# Designing a minibinder for a tunicamycin resistance protein

The target is the tunicamycin resistance protein from Lactobacillales.

Target sequence: MIYLTKQIEWRLILMIIWINGAFGAGKTTVATELVKQIQPSFLYDPENIGDLFRSNLPISMQKSDFQYYPEWRQWNVHLLKKIYQEYEGDIIVPMTIYKTEAVSEILGKLREENIPVCHIQLDVSKETIISRLQERPKSLIEWGESKVDEILEAFKSVPQHEKINNSDTSLDTVIKEIIEKTIYIKNNL

Starting binder sequence: MRVFTLEEVEEIAGTAVDILFPREFRGEYDEEESVAYIRRLFREILGSIPNPTEEDAEAAAEILYEKFAERGRDSDELRELALRIAREVVEE

A model of the two together, with the target as the first chain:
């Protein structure tokens, strides 16, 4: 009875697992595998909300990055809070966020409302990201290098304990590390 | 009516390229979606002009092409595609 009671209590500790990283960092692959191994869980895609802005705003009102929309930030927080309150499983969120407003207004707001957030920064070398561009025109590679530099500069402020190397690490090892971090967070709430 | 200034058209076109360009970079390119997005762009810009002309289509298409070219995408195919879509919009 005591052991079973503790197991029930652990299953009731729910969280948001945010998989962050530059494009090419492997966010979708990691999140898809996590959903298979963490049961029950739900894969939440903030880009579905972003797609509404792309389809439902006049072109002259559009911004080049979803992170610039206050409504995109606010609506994701609202929906994630609703899922957290009503769904009996973890929430896995693969999304690049690196703009200061997006990080503070999404992750910060969720934490202010006492929603546990495990933020994982998939750390991928510039060389690994660029290697995926080998079949692109040289000018596109040069543009991509500049964009990668911008994103990686923003990620310097992410604490090391939130980073997981995904350049030379097997998927199984990355998943194991993420699961260990989630268990550690749940044990220390 | 609201007629966009040249500076506004350039900004709108530049933003549109910044939306479309990363899709190719990430390997998420879809030609039909890109064409549809460019058509929406031209409908908004050219549709704000009373009785838009062929010259208006040519100017809008050149501005969009120049924004692609500034970002390293300069091809005759892209220029011709932009022009074709803009002309189709004016003929609507």
């Amino acid at each position: 009875m005591i052991y079973l009671t503790k197991q029930i209590e652990w299953r009731l500790i729910l969280m948001i697992i945010w998989i962050n990283g530059a494009f090419g960092a492997g966010k979708t692959t990691v999140a898809t595998e996590l959903v298979k191994q963490i049961q029950p869980s739900f894969l939440y895609d903030p880009e579905n909300i972003g797609d509404l802005f792309r389809s439902n705003l006049p072109i002259s009102m559009q911004k080049s990055d979803f992170q610039y929309y206050p409504e995109w930030r606010q609506w994701n927080v609202h929906l994630l809070k609703k899922i957290y309150q009503e769904y009996e499983g973890d929430i896995i969120v693969p999304m690049t966020i690196y703009k200061t407003e997006a990080v503070s207004e999404i992750l910060g707001k969720l934490r202010e409302e006492n929603i546990p957030v495990c933020h994982i920064q998939l750390d991928v070398s510039k060389e690994t990201i660029i290697s995926r561009l080998q079949e692109r025109p040289k000018s596109l590679i040069e543009w991509g290098e500049s964009k990668v530099d911008e994103i990686l500069e923003a990620f310097k402020s992410v604490p090391q304990h939130e980073k997981i190397n995904n350049s030379d690490t097997s998927l199984d090892t990355v998943i194991k590390e993420i699961i260990e971090k989630t268990i550690y967070i749940k044990n220390n709430l | 009516m609201r007629v966009f200034t040249l500076e506004e058209v350039e900004e709108i076109a530049g933003t549109a390229v910044d939306i479309l360009f990363p899709r190719e970079f990430r390997g998420e390119y879809d030609e039909e979606e890109s064409v549809a997005y460019i058509r929406r762009l031209f409908r908004e810009i050219l549709g704000s002009i009373p009785n838009p002309t062929e010259e208006d289509a040519e100017a809008a298409a050149e501005i969009l092409y120049e924004k692609f070219a500034e970002r390293g995408r300069d091809s005759d195919e892209l220029r011709e595609l932009a022009l074709r879509i803009a002309r189709e919009v004016v003929e609507e």

All structures here are predicted, and every binding verdict is computed from them rather than measured.

## The binder's first helix

The first swap is T15S. In the starting design, which serves as the current lead, binder T15 rests against target K63 and S64. The predicted effect on affinity is detrimental, so the lead stays as it is. S15 only grazes target Q62 and S64, although binder I19 picks up K63. Serine lacks threonine's methyl group, which probably helps fill the space beside this target loop.

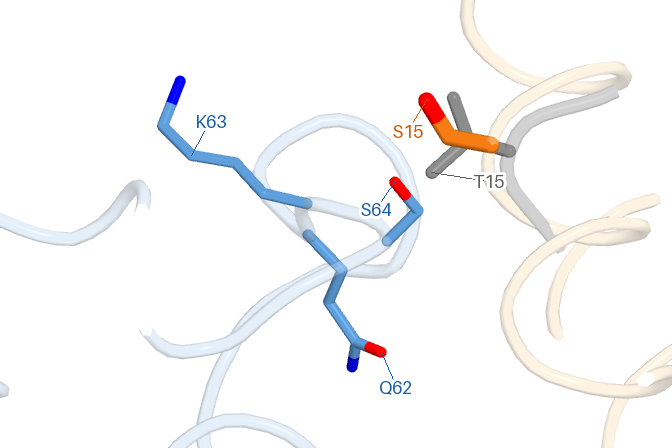
T15S beside target Q62, K63 and S64, with the old side chain in gray, the new one in orange and target residues in blue. Throughout, dashed lines are the polar contacts of just the one model drawn; some don't hold up in repeat predictions, and the text doesn't count them.

The next variant combines F21L and F25L. Binder F21 lies against target L140 and W143, while F25 touches those residues along with F23, L133 and G144. Against the target, the pair makes for a better predicted binder and becomes the current lead. L21 keeps the same partners. L25 retains L133 and L140, and its backbone forms a hydrogen bond to target R136. Binder R71 also comes to rest on W143. The smaller leucines may let the helix settle more comfortably on this hydrophobic patch, but neither swap can be credited alone.

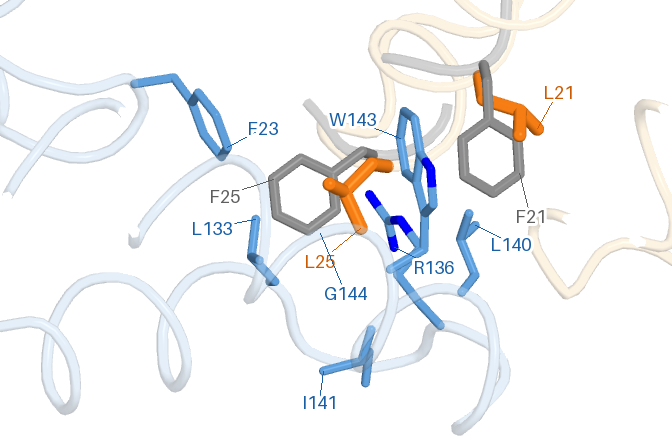
F21L and F25L among target F23, L133, R136, L140, I141, W143 and G144.

## The second and fourth helices

Y37Q changes a tyrosine in the binder's second helix that packs against target I59 and Q62 and hydrogen-bonds to Q62. After this swap, the binder is predicted to bind far more loosely, and the lead is kept. Q37 merely brushes target R54, I59 and Q62, and a new contact between binder I12 and I59 does not compensate. Glutamine can form hydrogen bonds, but it seems to lack the reach and broad ring surface that this site uses.

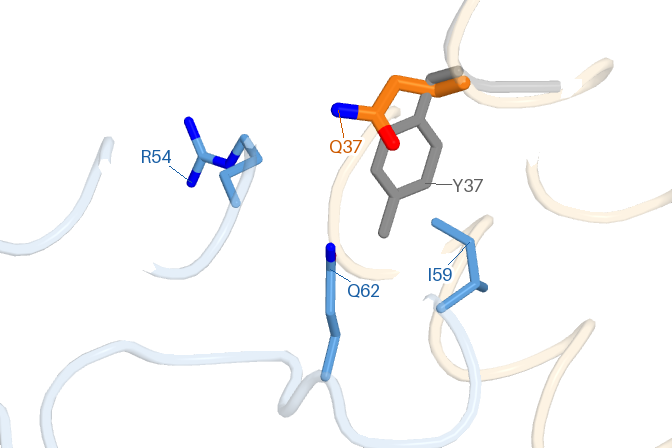
Y37Q near target R54, I59 and Q62.

V90A falls in the binder's fourth helix, where valine makes no lasting contact with the target. Relative to the current lead, it is expected to be neutral for binding, and it is not carried forward. A90 is equally uninvolved, as befits a position away from the interface. Binder Y37 loses its packing on target Q62 in this model, a reminder that an individual contact can change without changing the verdict.

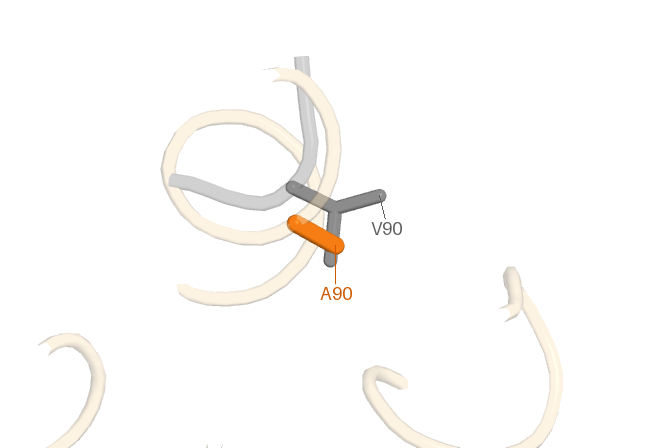
V90A, with no target residue close enough to be drawn.

## Facing target L140 and W143

L21A shortens the binder leucine that lies on target L140 and W143. The predicted verdict for this variant is an impaired binder, so leucine stays. A21 hardly reaches L140 and no longer touches W143. A methyl group is probably too small to cover these nonpolar side chains, so the position forfeits the benefit of shielding them from water.

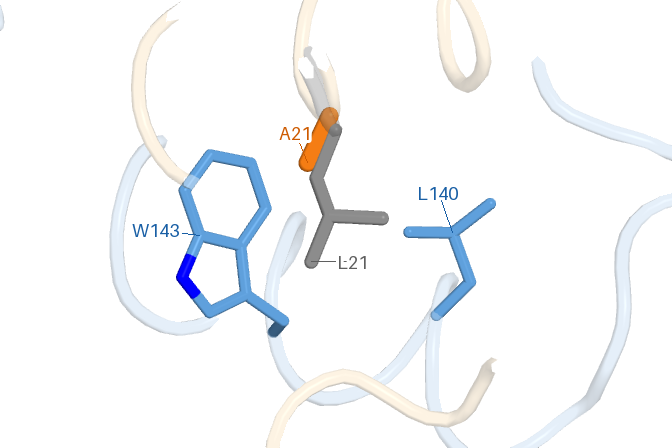
L21A opposite target L140 and W143.

## Along the target's R54 to S64 stretch

One variant pairs E24Q with R40P. Binder E24, in the first helix, touches target L140 and hydrogen-bonds through its backbone to R136. Binder R40, in the second, packs on target I59 and hydrogen-bonds to the backbone of R54 and L57. The predicted consequence is greatly weakened binding, and both swaps are dropped. The model cannot place this binder reliably, so there are no new contacts to read. Proline is the natural suspect, since it removes arginine's hydrogen-bond donors and tends to disrupt a helix, but E24Q may contribute too.

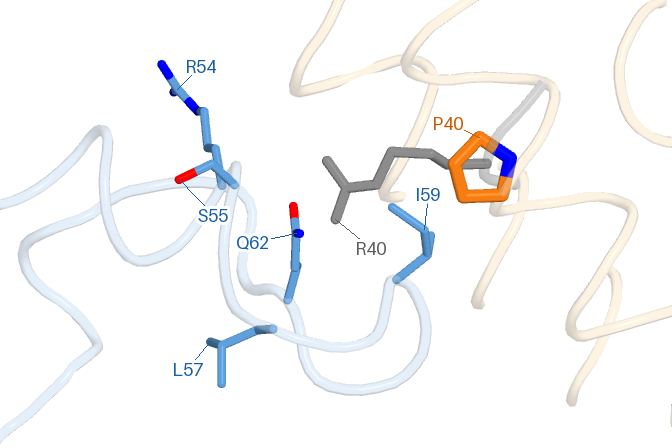
R40P, one of this variant's swaps, near target R54, S55, L57, I59 and Q62.

E44Q alters a second-helix glutamate that fits against target P58, I59 and S60. It hydrogen-bonds to the backbone of I59 and S60, and to the S60 side chain. The expected effect on affinity is strongly detrimental, and the lead keeps E44. Q44 still touches P58 and I59 and bonds to the I59 backbone, but it loses S60 entirely. Binder Y37 also lets go of target Q62, while I12 gains I59 and T15 gains Q62. Glutamine is nearly the same shape as glutamate, which points to chemistry as the cause. A charged carboxylate accepts hydrogen bonds through both oxygens, whereas a neutral amide replaces one of them with a donor.

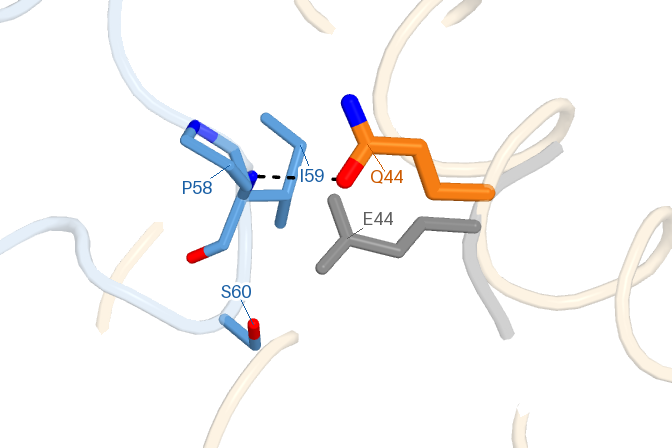
E44Q against target P58, I59 and S60.

L41N puts a polar side chain in place of the second-helix leucine that leans on target I59. It makes for a worse predicted binder and is set aside. N41 still touches I59, but binder E44 loses its packing on target S60. An amide is probably a poor neighbor for isoleucine, which offers it no side-chain hydrogen bond in exchange for the water it gives up.

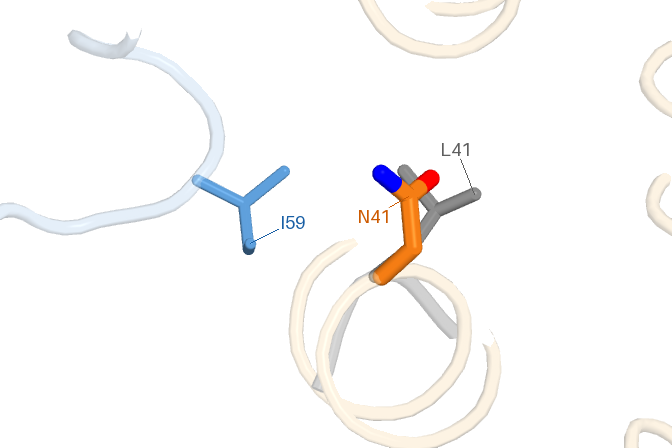
L41N next to target I59.

Y37K and L41Y arrive together. Both original binder residues touch target I59, and Y37 also packs against and hydrogen-bonds to Q62. After these swaps, the binder is expected to bind much more loosely, so the lead stands. No trustworthy bound arrangement emerges. Losing the ring at 37 fits the Y37Q result, and a tyrosine at 41 may crowd the site, though the effects cannot be separated.

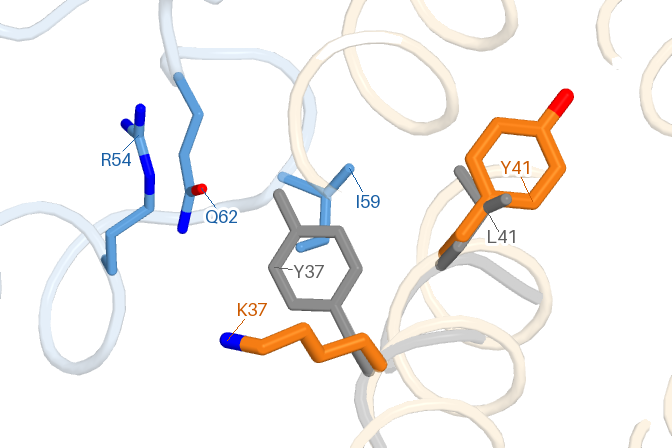
Y37K and L41Y around target R54, I59 and Q62.

## Across both contact patches

L21M returns to the binder leucine on target L140 and W143. Relative to the current lead, it is predicted to be neutral for binding, and L21 is retained. M21 touches the same target residues. Methionine is nonpolar and close to leucine in volume, so this site appears to care more about size and hydrophobicity than about branching.

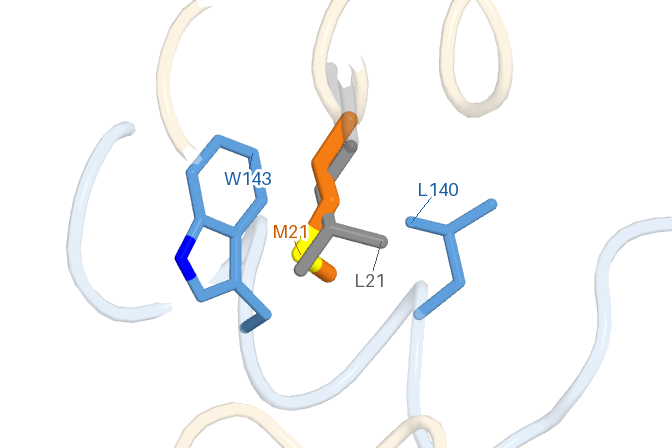
L21M opposite target L140 and W143.

The next variant carries E44D and R71Q. Binder E44 holds the target's P58 to S60 segment through packing and hydrogen bonds, and R71, in the binder's third helix, lies on target W143. The computed verdict is a severely impaired binder, and neither swap is kept. The prediction yields no dependable complex. Aspartate preserves the charge but is a carbon shorter, so it may not reach the target loop. Removing arginine from the tryptophan could also be costly, and this variant cannot apportion the loss.

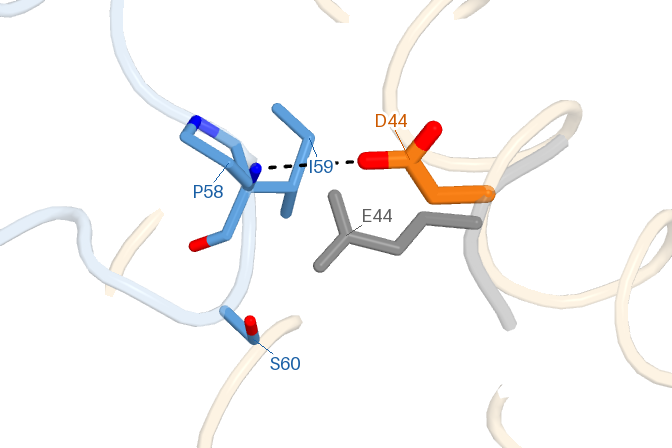
E44D, one of this variant's swaps, near target P58, I59 and S60.

L21W and L41M replace the binder leucine on target L140 and W143 and the one on target I59. The expected consequence is weakened binding, leaving the lead unchanged. W21 touches L140 but not W143, while M41 stays on I59. Binder Y37 loses its hydrogen bond to target Q62 and E44 its packing on S60, although T15 gains Q62. Tryptophan may be too bulky for the site, or methionine may support its neighbors less well than leucine does.

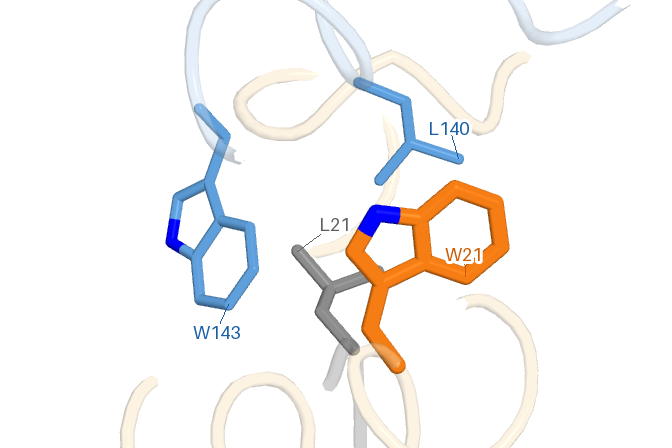
L21W, one of this variant's swaps, beside target L140 and W143.

## Along the first helix

I12K places a charge at a binder position where isoleucine packs against target S60. The predicted effect on affinity is strongly detrimental, and I12 stays. With no reliable placement of the binder, the contacts cannot explain the result. Plausibly, a long, charged lysine is hard to accommodate so close to the loop that binder E44 grips.

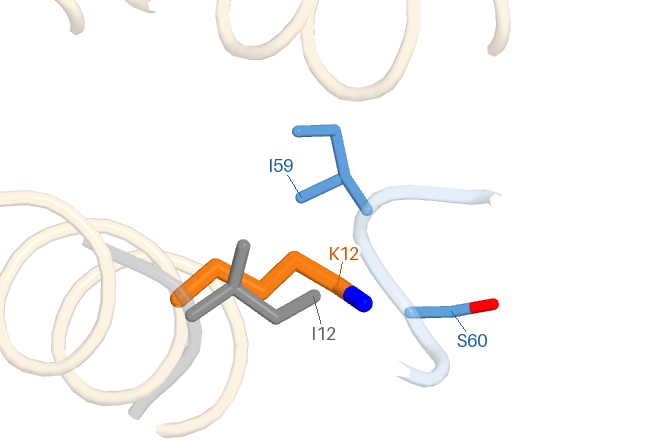
I12K near target I59 and S60.

R23L changes a binder arginine that sits close to target R54, another positive charge. It makes for a better predicted binder and becomes the current lead. L23 packs against R54, so the swap probably removes repulsion while adding contact with the arginine's nonpolar stem. Binder I12 gains target I59, and I19 moves from R54 to K63. Binder E28 now lies near the similarly negative target E47, but the overall balance is still favorable.

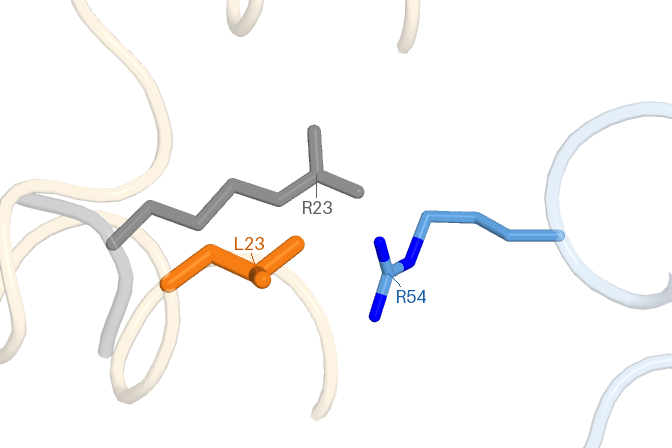
R23L beside target R54.

P22M replaces a proline in the binder's first helix that touches target W143. After this swap, the binder is predicted to bind more tightly, and the variant takes over as the lead. M22 keeps W143 and extends to target F23 and K147, while binder R26 forms a salt bridge with target E47. The long, flexible side chain probably covers more of the aromatic surface. Removing proline may also let the helix adopt a more regular shape.

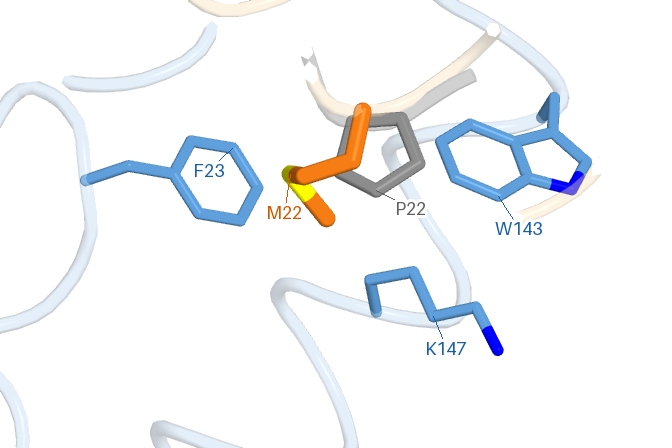
P22M among target F23, W143 and K147.

## The whole interface

This last lead is the best design overall. It carries F21L, P22M, R23L and F25L, and it is predicted to bind far better than the starting design, with a confidently modelled interface.

Final binder sequence: MRVFTLEEVEEIAGTAVDILLMLELRGEYDEEESVAYIRRLFREILGSIPNPTEEDAEAAAEILYEKFAERGRDSDELRELALRIAREVVEE

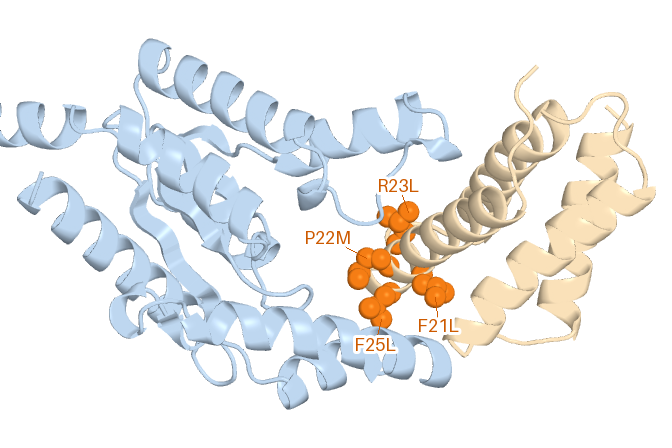
The final complex, with the target in pale blue, the binder in pale orange and side chains that differ from the start as orange spheres.

Along the target's R54 to S64 stretch, the predictions favor a closely matched set of binder residues. These are glutamate at 44 to accept hydrogen bonds, tyrosine at 37 for I59 and Q62, and leucine at 41 against I59. Isoleucine at 12 and threonine at 15 complete the packing. Arginine at 40 also looks worth keeping for its bonds to the target backbone, though it is never changed alone.

On the patch formed by target F23, L133, L140 and W143, the predictions favor medium-sized nonpolar side chains: leucine or methionine at binder position 21, methionine at 22 and leucine at 25, the last tested only together with F21L. Opposite target R54, they prefer leucine at 23 to a positive charge.

The predictions argue against shrinking binder residues 15 or 21, removing the ring at 37 or the charge at 44, and introducing lysine at 12 or asparagine at 41. Proline at 40, aspartate at 44 and tryptophan at 21 are also suspect, though each appears only alongside another swap.